Mutating a minibinder against a bacterial cold-shock protein

The target was a cold-shock protein from an unclassified Bradyrhizobium.

Target sequence: MPIARVTFVNQNRGFGFLRPESERDADLFFPVSNVVTDFDSIEVGDRVDYETLHDDRKPVGRQSKAVAVRVIGR

Starting binder sequence: SLLREVLRELNRPELPDLGVGASTRRDGRVVVKIVIAEGGNVDDAFVGQVIFDPSEERAGLRRALEIIERETRDRRIRRVARRLLRRVQ

Predicted starting complex, target first:
């Protein structure tokens, strides 16, 4: 499973961003529905594992997101 | 700072379909992330970002606000974006 750090969370709006440890410049969006652990406890800096979902058929700006996001540490 | 003030205005509770955040990369550049939902649904949200050097903060914020103005369908969000554009220009 790829590993990332949470770089941003907006708990009121229900989303965040993560930065993969293997990809230096890519932050990846995740909505609350894609978090399998407790979204309300996620903090910036948390370590997560995740999967990437990409759909070429969607418009630019809507093609990629993280799924199966799980906090694995601080 | 101007970044913090703009983010505070964009994240007001009155604008539930807009979410904006910022982070700093290792090389010192700022990334402003933009999420525009429809009816509160972030699963289909527009996601964009603007990356800029801290010395070009005004230009970077202007670009972020222009994206928001262009992509939103909410007249309240558009009005706030236009007001903030005048402040950063």

All structures and binding outcomes here were computed, and none was measured.

The first design put lysine in place of the binder's Arg26, a loop residue with no steady target contact. It scored level with the starting binder, which remained the baseline. The lysine lay against the target's Glu23, but exchanging one positive side chain for another brought no evident benefit.

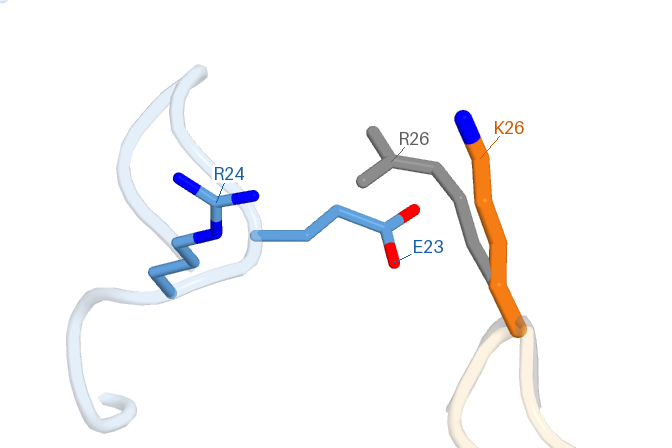
Lysine (orange) in place of the binder's Arg26 (gray), with target Glu23 and Arg24 (blue). Only one of the repeated predictions is pictured each time, with dashes for its possible hydrogen bonds; the description keeps to bonds found in a majority of the models.

The second design had tyrosine in place of Asp44, a binder loop residue whose backbone hydrogen-bonded to target Arg62. Predicted affinity decreased sharply. The complex could not be modelled with confidence, so any explanation is tentative, but a small acid may suit the neighborhood of an arginine better than a bulky ring.

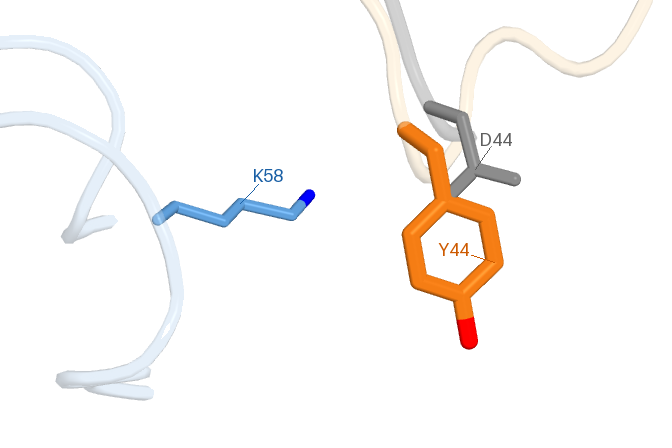
Tyrosine in place of Asp44, with target Lys58.

Next came phenylalanine in place of the binder's Ala45, which only grazed target Gly61 and Arg62 from the same loop. This design scored below the baseline and yielded no reliable binding arrangement. The loop may have had little room for a larger side chain.

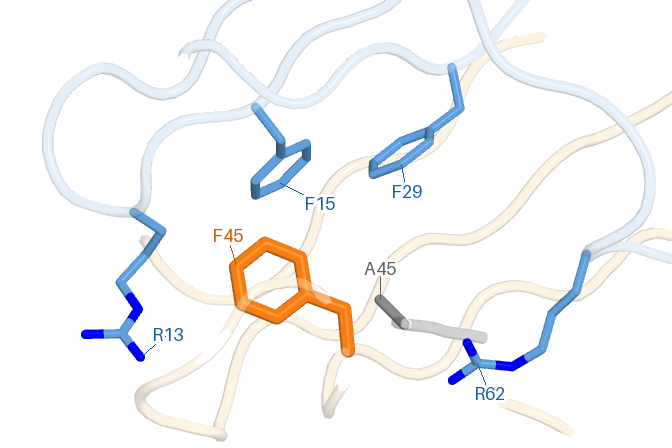
Phenylalanine in place of Ala45, with target Arg13, Phe15, Phe29 and Arg62.

The fourth design placed isoleucine at Phe46, which rested on target Gly61 from the binder's third strand. Predicted affinity decreased, and the binder's placement became uncertain. Glycine leaves its backbone exposed, and a flat ring may cover that surface better than a branched chain can.

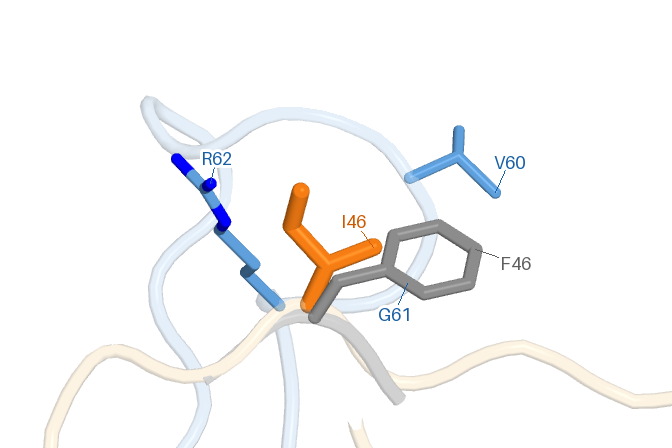
Isoleucine in place of Phe46, with target Val60, Gly61 and Arg62.

In the binder's first strand, lysine was tried in place of Thr24, which brushed target Arg19. Predicted affinity was essentially unchanged, and the threonine stayed. The lysine found no lasting partner, suggesting that it lay outside the interface.

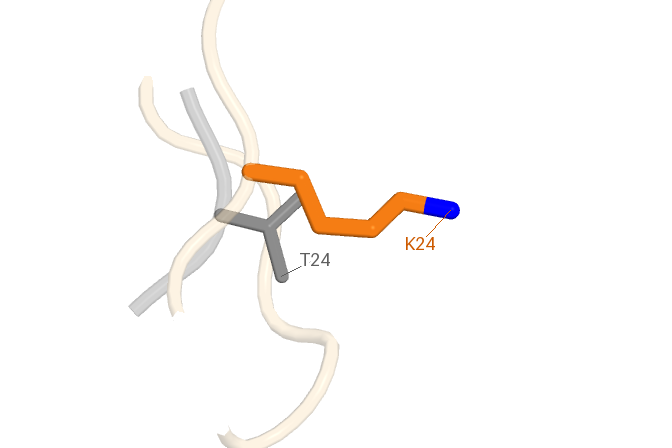
Lysine in place of Thr24, with no target residue near enough to draw.

The sixth design carried glutamine in place of the binder's Pro16, a loop residue whose backbone hydrogen-bonded to target Arg13. It scored above the baseline and replaced it. Glutamine kept that bond, while elsewhere the binder's Asp44 gained a salt bridge with target Arg62. Removing proline's rigid ring may have let the binder settle differently, though the local contacts did not explain the gain.

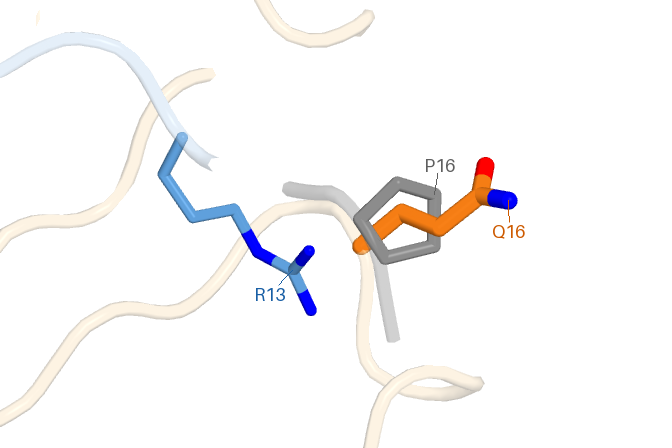
Glutamine in place of Pro16, with target Arg13.

With Gln16 carried forward, isoleucine went in place of the binder's Thr24, still only lightly touching target Arg19. The design scored below the baseline. Isoleucine made no steady contact, although the binder's neighboring Arg25 gained packing and a salt bridge with target Asp25. These contacts left the decline unexplained.

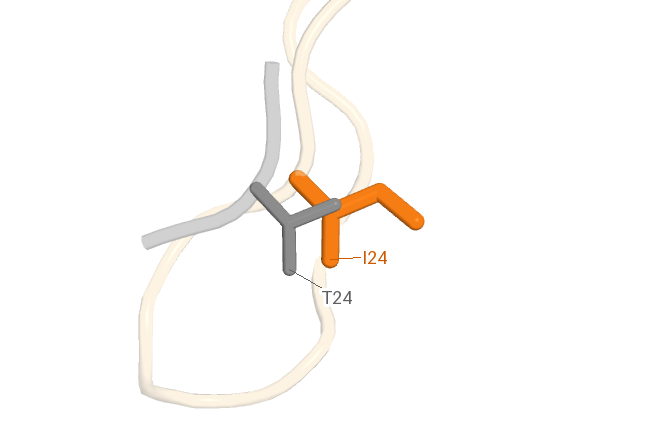
Isoleucine in place of Thr24, with no target residue within drawing range.

The eighth design had phenylalanine in place of Arg25, whose positive charge, on the binder's first strand, sat close to that of target Arg19. Predicted affinity increased greatly, and this became the baseline. The ring lay against Arg19, the binder's Lys33 gained a hydrogen bond to target Thr7, and its Gln49 came to rest on target Asp27. Trading charge repulsion for a nonpolar surface probably helped.

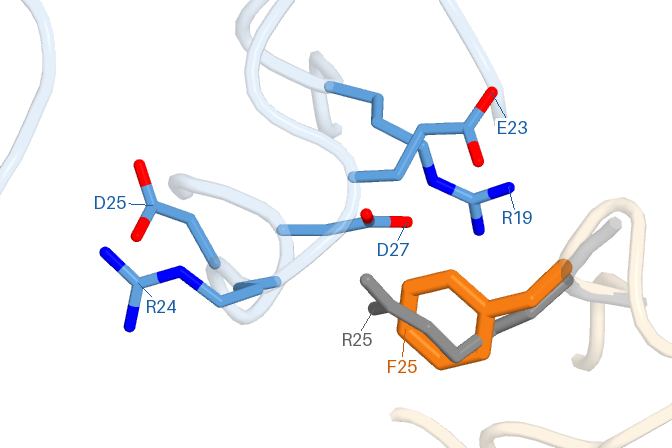
Phenylalanine in place of Arg25, with target Arg19, Glu23, Asp25 and Asp27.

On the binder now holding Gln16 and Phe25, aspartate was put in place of Phe46, the ring covering target Gly61. It scored far below the baseline. Aspartate only skimmed target Lys58 and Arg62. The binder's Glu71 gained a salt bridge to Arg62, but its Asp44 lost both the hydrogen bond and the salt bridge there, and its Val47 lost a backbone hydrogen bond with Gly61. Together with the isoleucine result, this suggested that the ring held the surrounding segment in position.

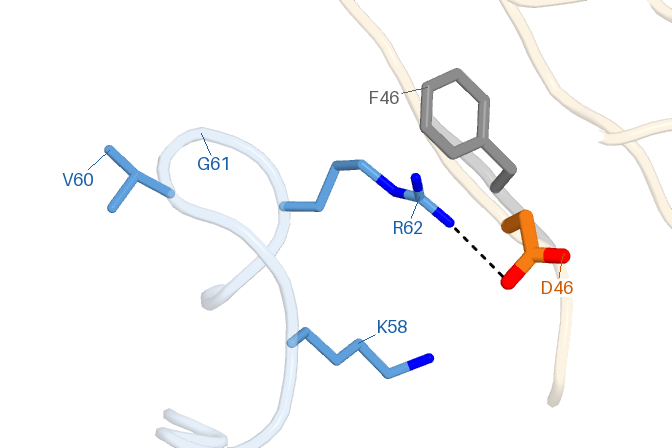
Aspartate in place of Phe46, with target Lys58, Val60, Gly61 and Arg62.

The tenth design tried valine in place of the binder's Ala45, then in slight contact with target Phe29, Gly61 and Arg62. Predicted affinity decreased steeply. Valine pressed against Phe29, but the binder's Arg26 parted from target Glu23 and its Gln49 from target Asp27. As with phenylalanine here, extra bulk may have displaced the binder, so a new contact was no guarantee of a better fit.

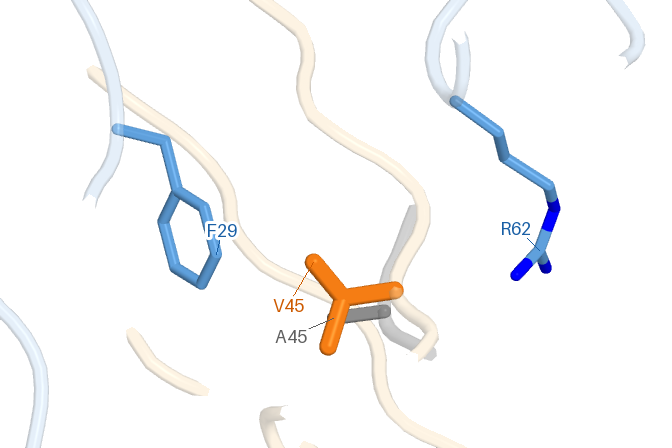
Valine in place of Ala45, with target Phe29 and Arg62.

Phenylalanine then went in place of Val47, in the binder's third strand, which nestled against target Phe17 and Phe29 and shared a backbone hydrogen bond with Gly61. This design scored far below the baseline. The ring kept Phe29 and the backbone bond, but left Phe17 and lay against target Gly61, Arg62 and Ser64. The binder's Phe46 now touched Arg62, its Asp44 switched from Arg62 to target Lys58, and its Gln49 lost target Asp27. The ring was probably too large for valine's niche.

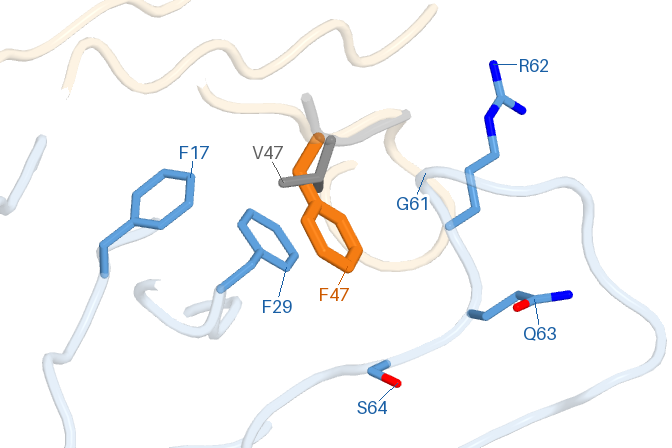
Phenylalanine in place of Val47, with target Phe17, Phe29, Gly61, Arg62 and Ser64.

The twelfth design used phenylalanine in place of the binder's Arg26, which by then leaned on target Glu23 and formed a salt bridge with it. It scored on a par with the baseline and was not kept. The ring rested on target Arg24 instead. With arginine, lysine and phenylalanine all tolerated, this position seemed to contribute little.

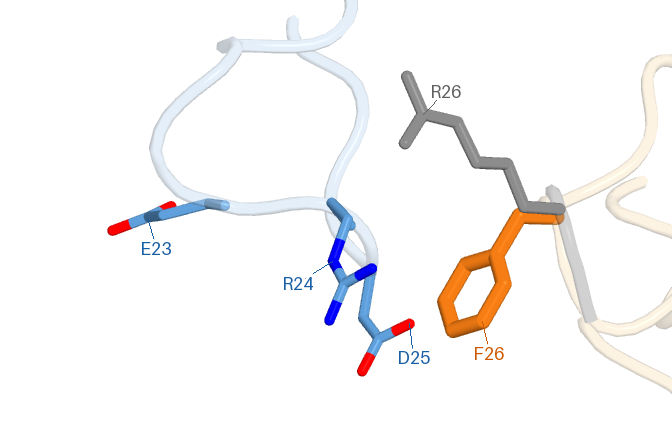
Phenylalanine in place of Arg26, with target Glu23, Arg24 and Asp25.

Glutamate was next put in place of the binder's Phe25, which lay against target Arg19. There was a large decrease in predicted affinity. Glutamate formed a salt bridge with Arg19, but the binder's Ser23 and Thr24 lost their hydrogen bonds to that arginine, and its Arg26 no longer leaned on target Glu23. The salt bridge apparently could not repay those losses, and nearby target acids such as Asp25 and Asp27 may have repelled the new charge.

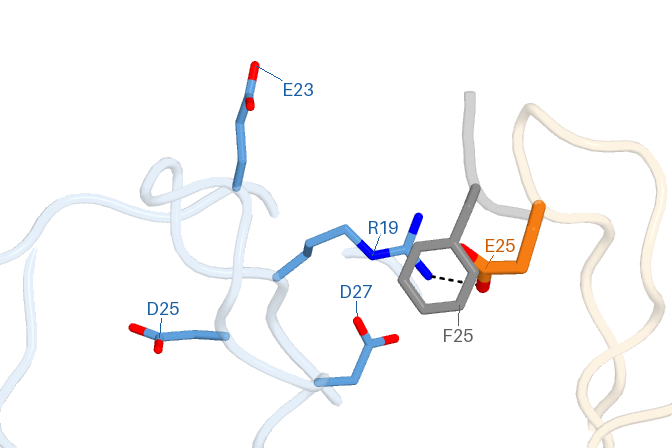
Glutamate in place of Phe25, with target Arg19, Glu23, Asp25 and Asp27.

The fourteenth design had tyrosine in place of Lys33, in the binder's second strand. The lysine hydrogen-bonded to target Thr7, lay against Phe17 and Asp27, and formed a salt bridge with Asp27, with its charge close to that of Arg19. The design scored far above the baseline and took its place. Tyrosine hydrogen-bonded to Thr7 and Asp27 and fitted against Phe8, Phe17 and Asp27, while the binder's Arg26 let go of target Glu23. Its ring probably suited the aromatic surface, with the hydroxyl serving the polar partners and no charge left to repel Arg19.

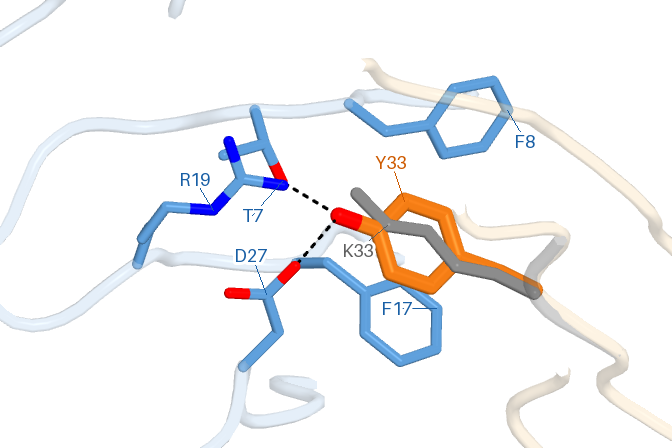
Tyrosine in place of Lys33, with target Thr7, Phe8, Phe17, Arg19 and Asp27.

With Tyr33 retained, serine was tried in place of Gly21, which just reached target Phe8 from the binder's first strand. Predicted affinity held steady, so the glycine stayed. Serine sat more fully against Phe8, but the added contact was presumably too small to matter.

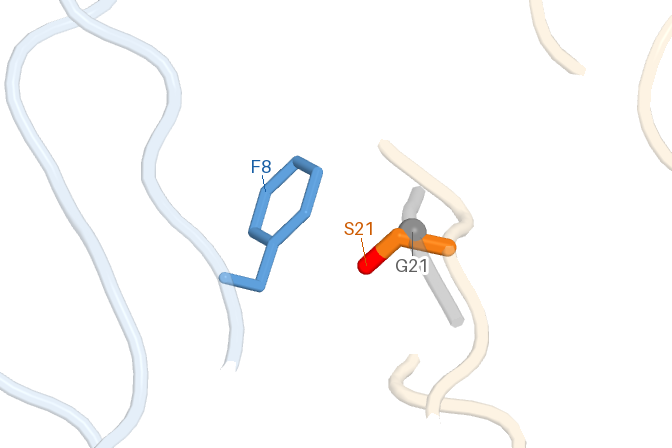
Serine in place of Gly21, with target Phe8.

The sixteenth design put methionine in place of the binder's Phe25, the ring resting on target Arg19. It scored about the same as the baseline, which stood. Methionine made only glancing contact with Arg19, and the binder's Ser23 gained contact with target Thr7. Since arginine and glutamate had both fared much worse than phenylalanine, an uncharged, nonpolar side chain seemed to matter more here than a ring.

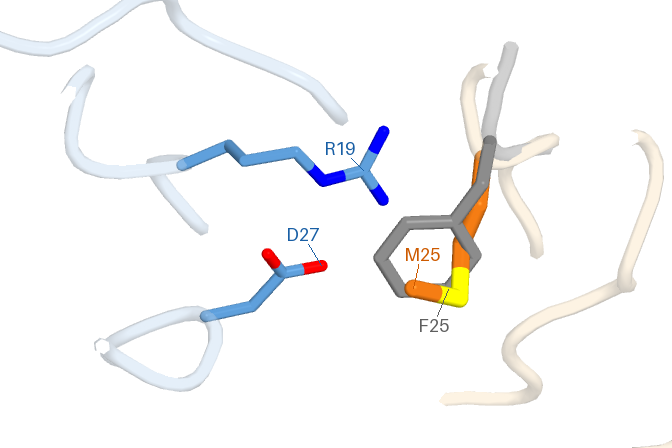
Methionine in place of Phe25, with target Arg19 and Asp27.

The best design overall was the fourteenth, with glutamine in place of Pro16, phenylalanine in place of Arg25 and tyrosine in place of Lys33. It scored far above the starting binder, and its interface was predicted with confidence.

Final binder sequence: SLLREVLRELNRPELQDLGVGASTFRDGRVVVYIVIAEGGNVDDAFVGQVIFDPSEERAGLRRALEIIERETRDRRIRRVARRLLRRVQ

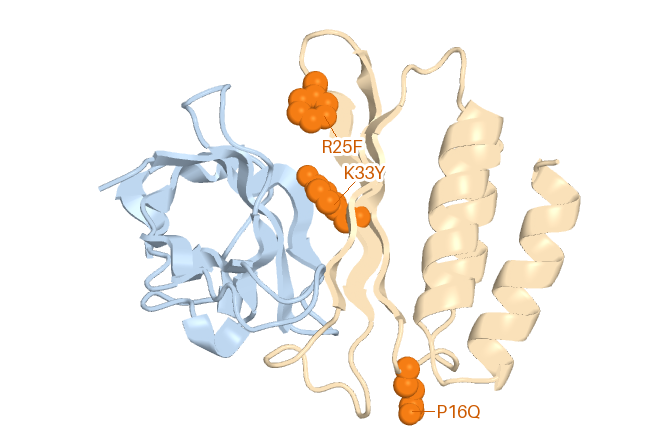
The final complex, with the target pale blue, the binder pale orange and the mutated side chains as orange spheres.

The predictions favored a binder that covered the target's aromatic face of Phe8, Phe15, Phe17 and Phe29, using Tyr33, Val35 and a compact Val47. Tyrosine at binder position 33 also supplied hydrogen bonds to target Thr7 and Asp27. Beside target Arg19, binder position 25 did best with a nonpolar residue, either phenylalanine or methionine. Near target Gly61 and Arg62, the preferred binder residues were an acidic Asp44, a small Ala45 and an aromatic Phe46. Glutamine was favored over proline at position 16, for unclear reasons.

Hydrogen bonds from the binder's backbone to target Arg13, Arg19, Gly61, Arg62 and Lys65 also supported the modelled interface, while binder positions 21 and 26 tolerated the mutations tried. The predictions argued against either charge at binder position 25, lysine at 33, tyrosine at 44, added bulk at 45 or 47, loss of the ring at 46, and isoleucine at 24.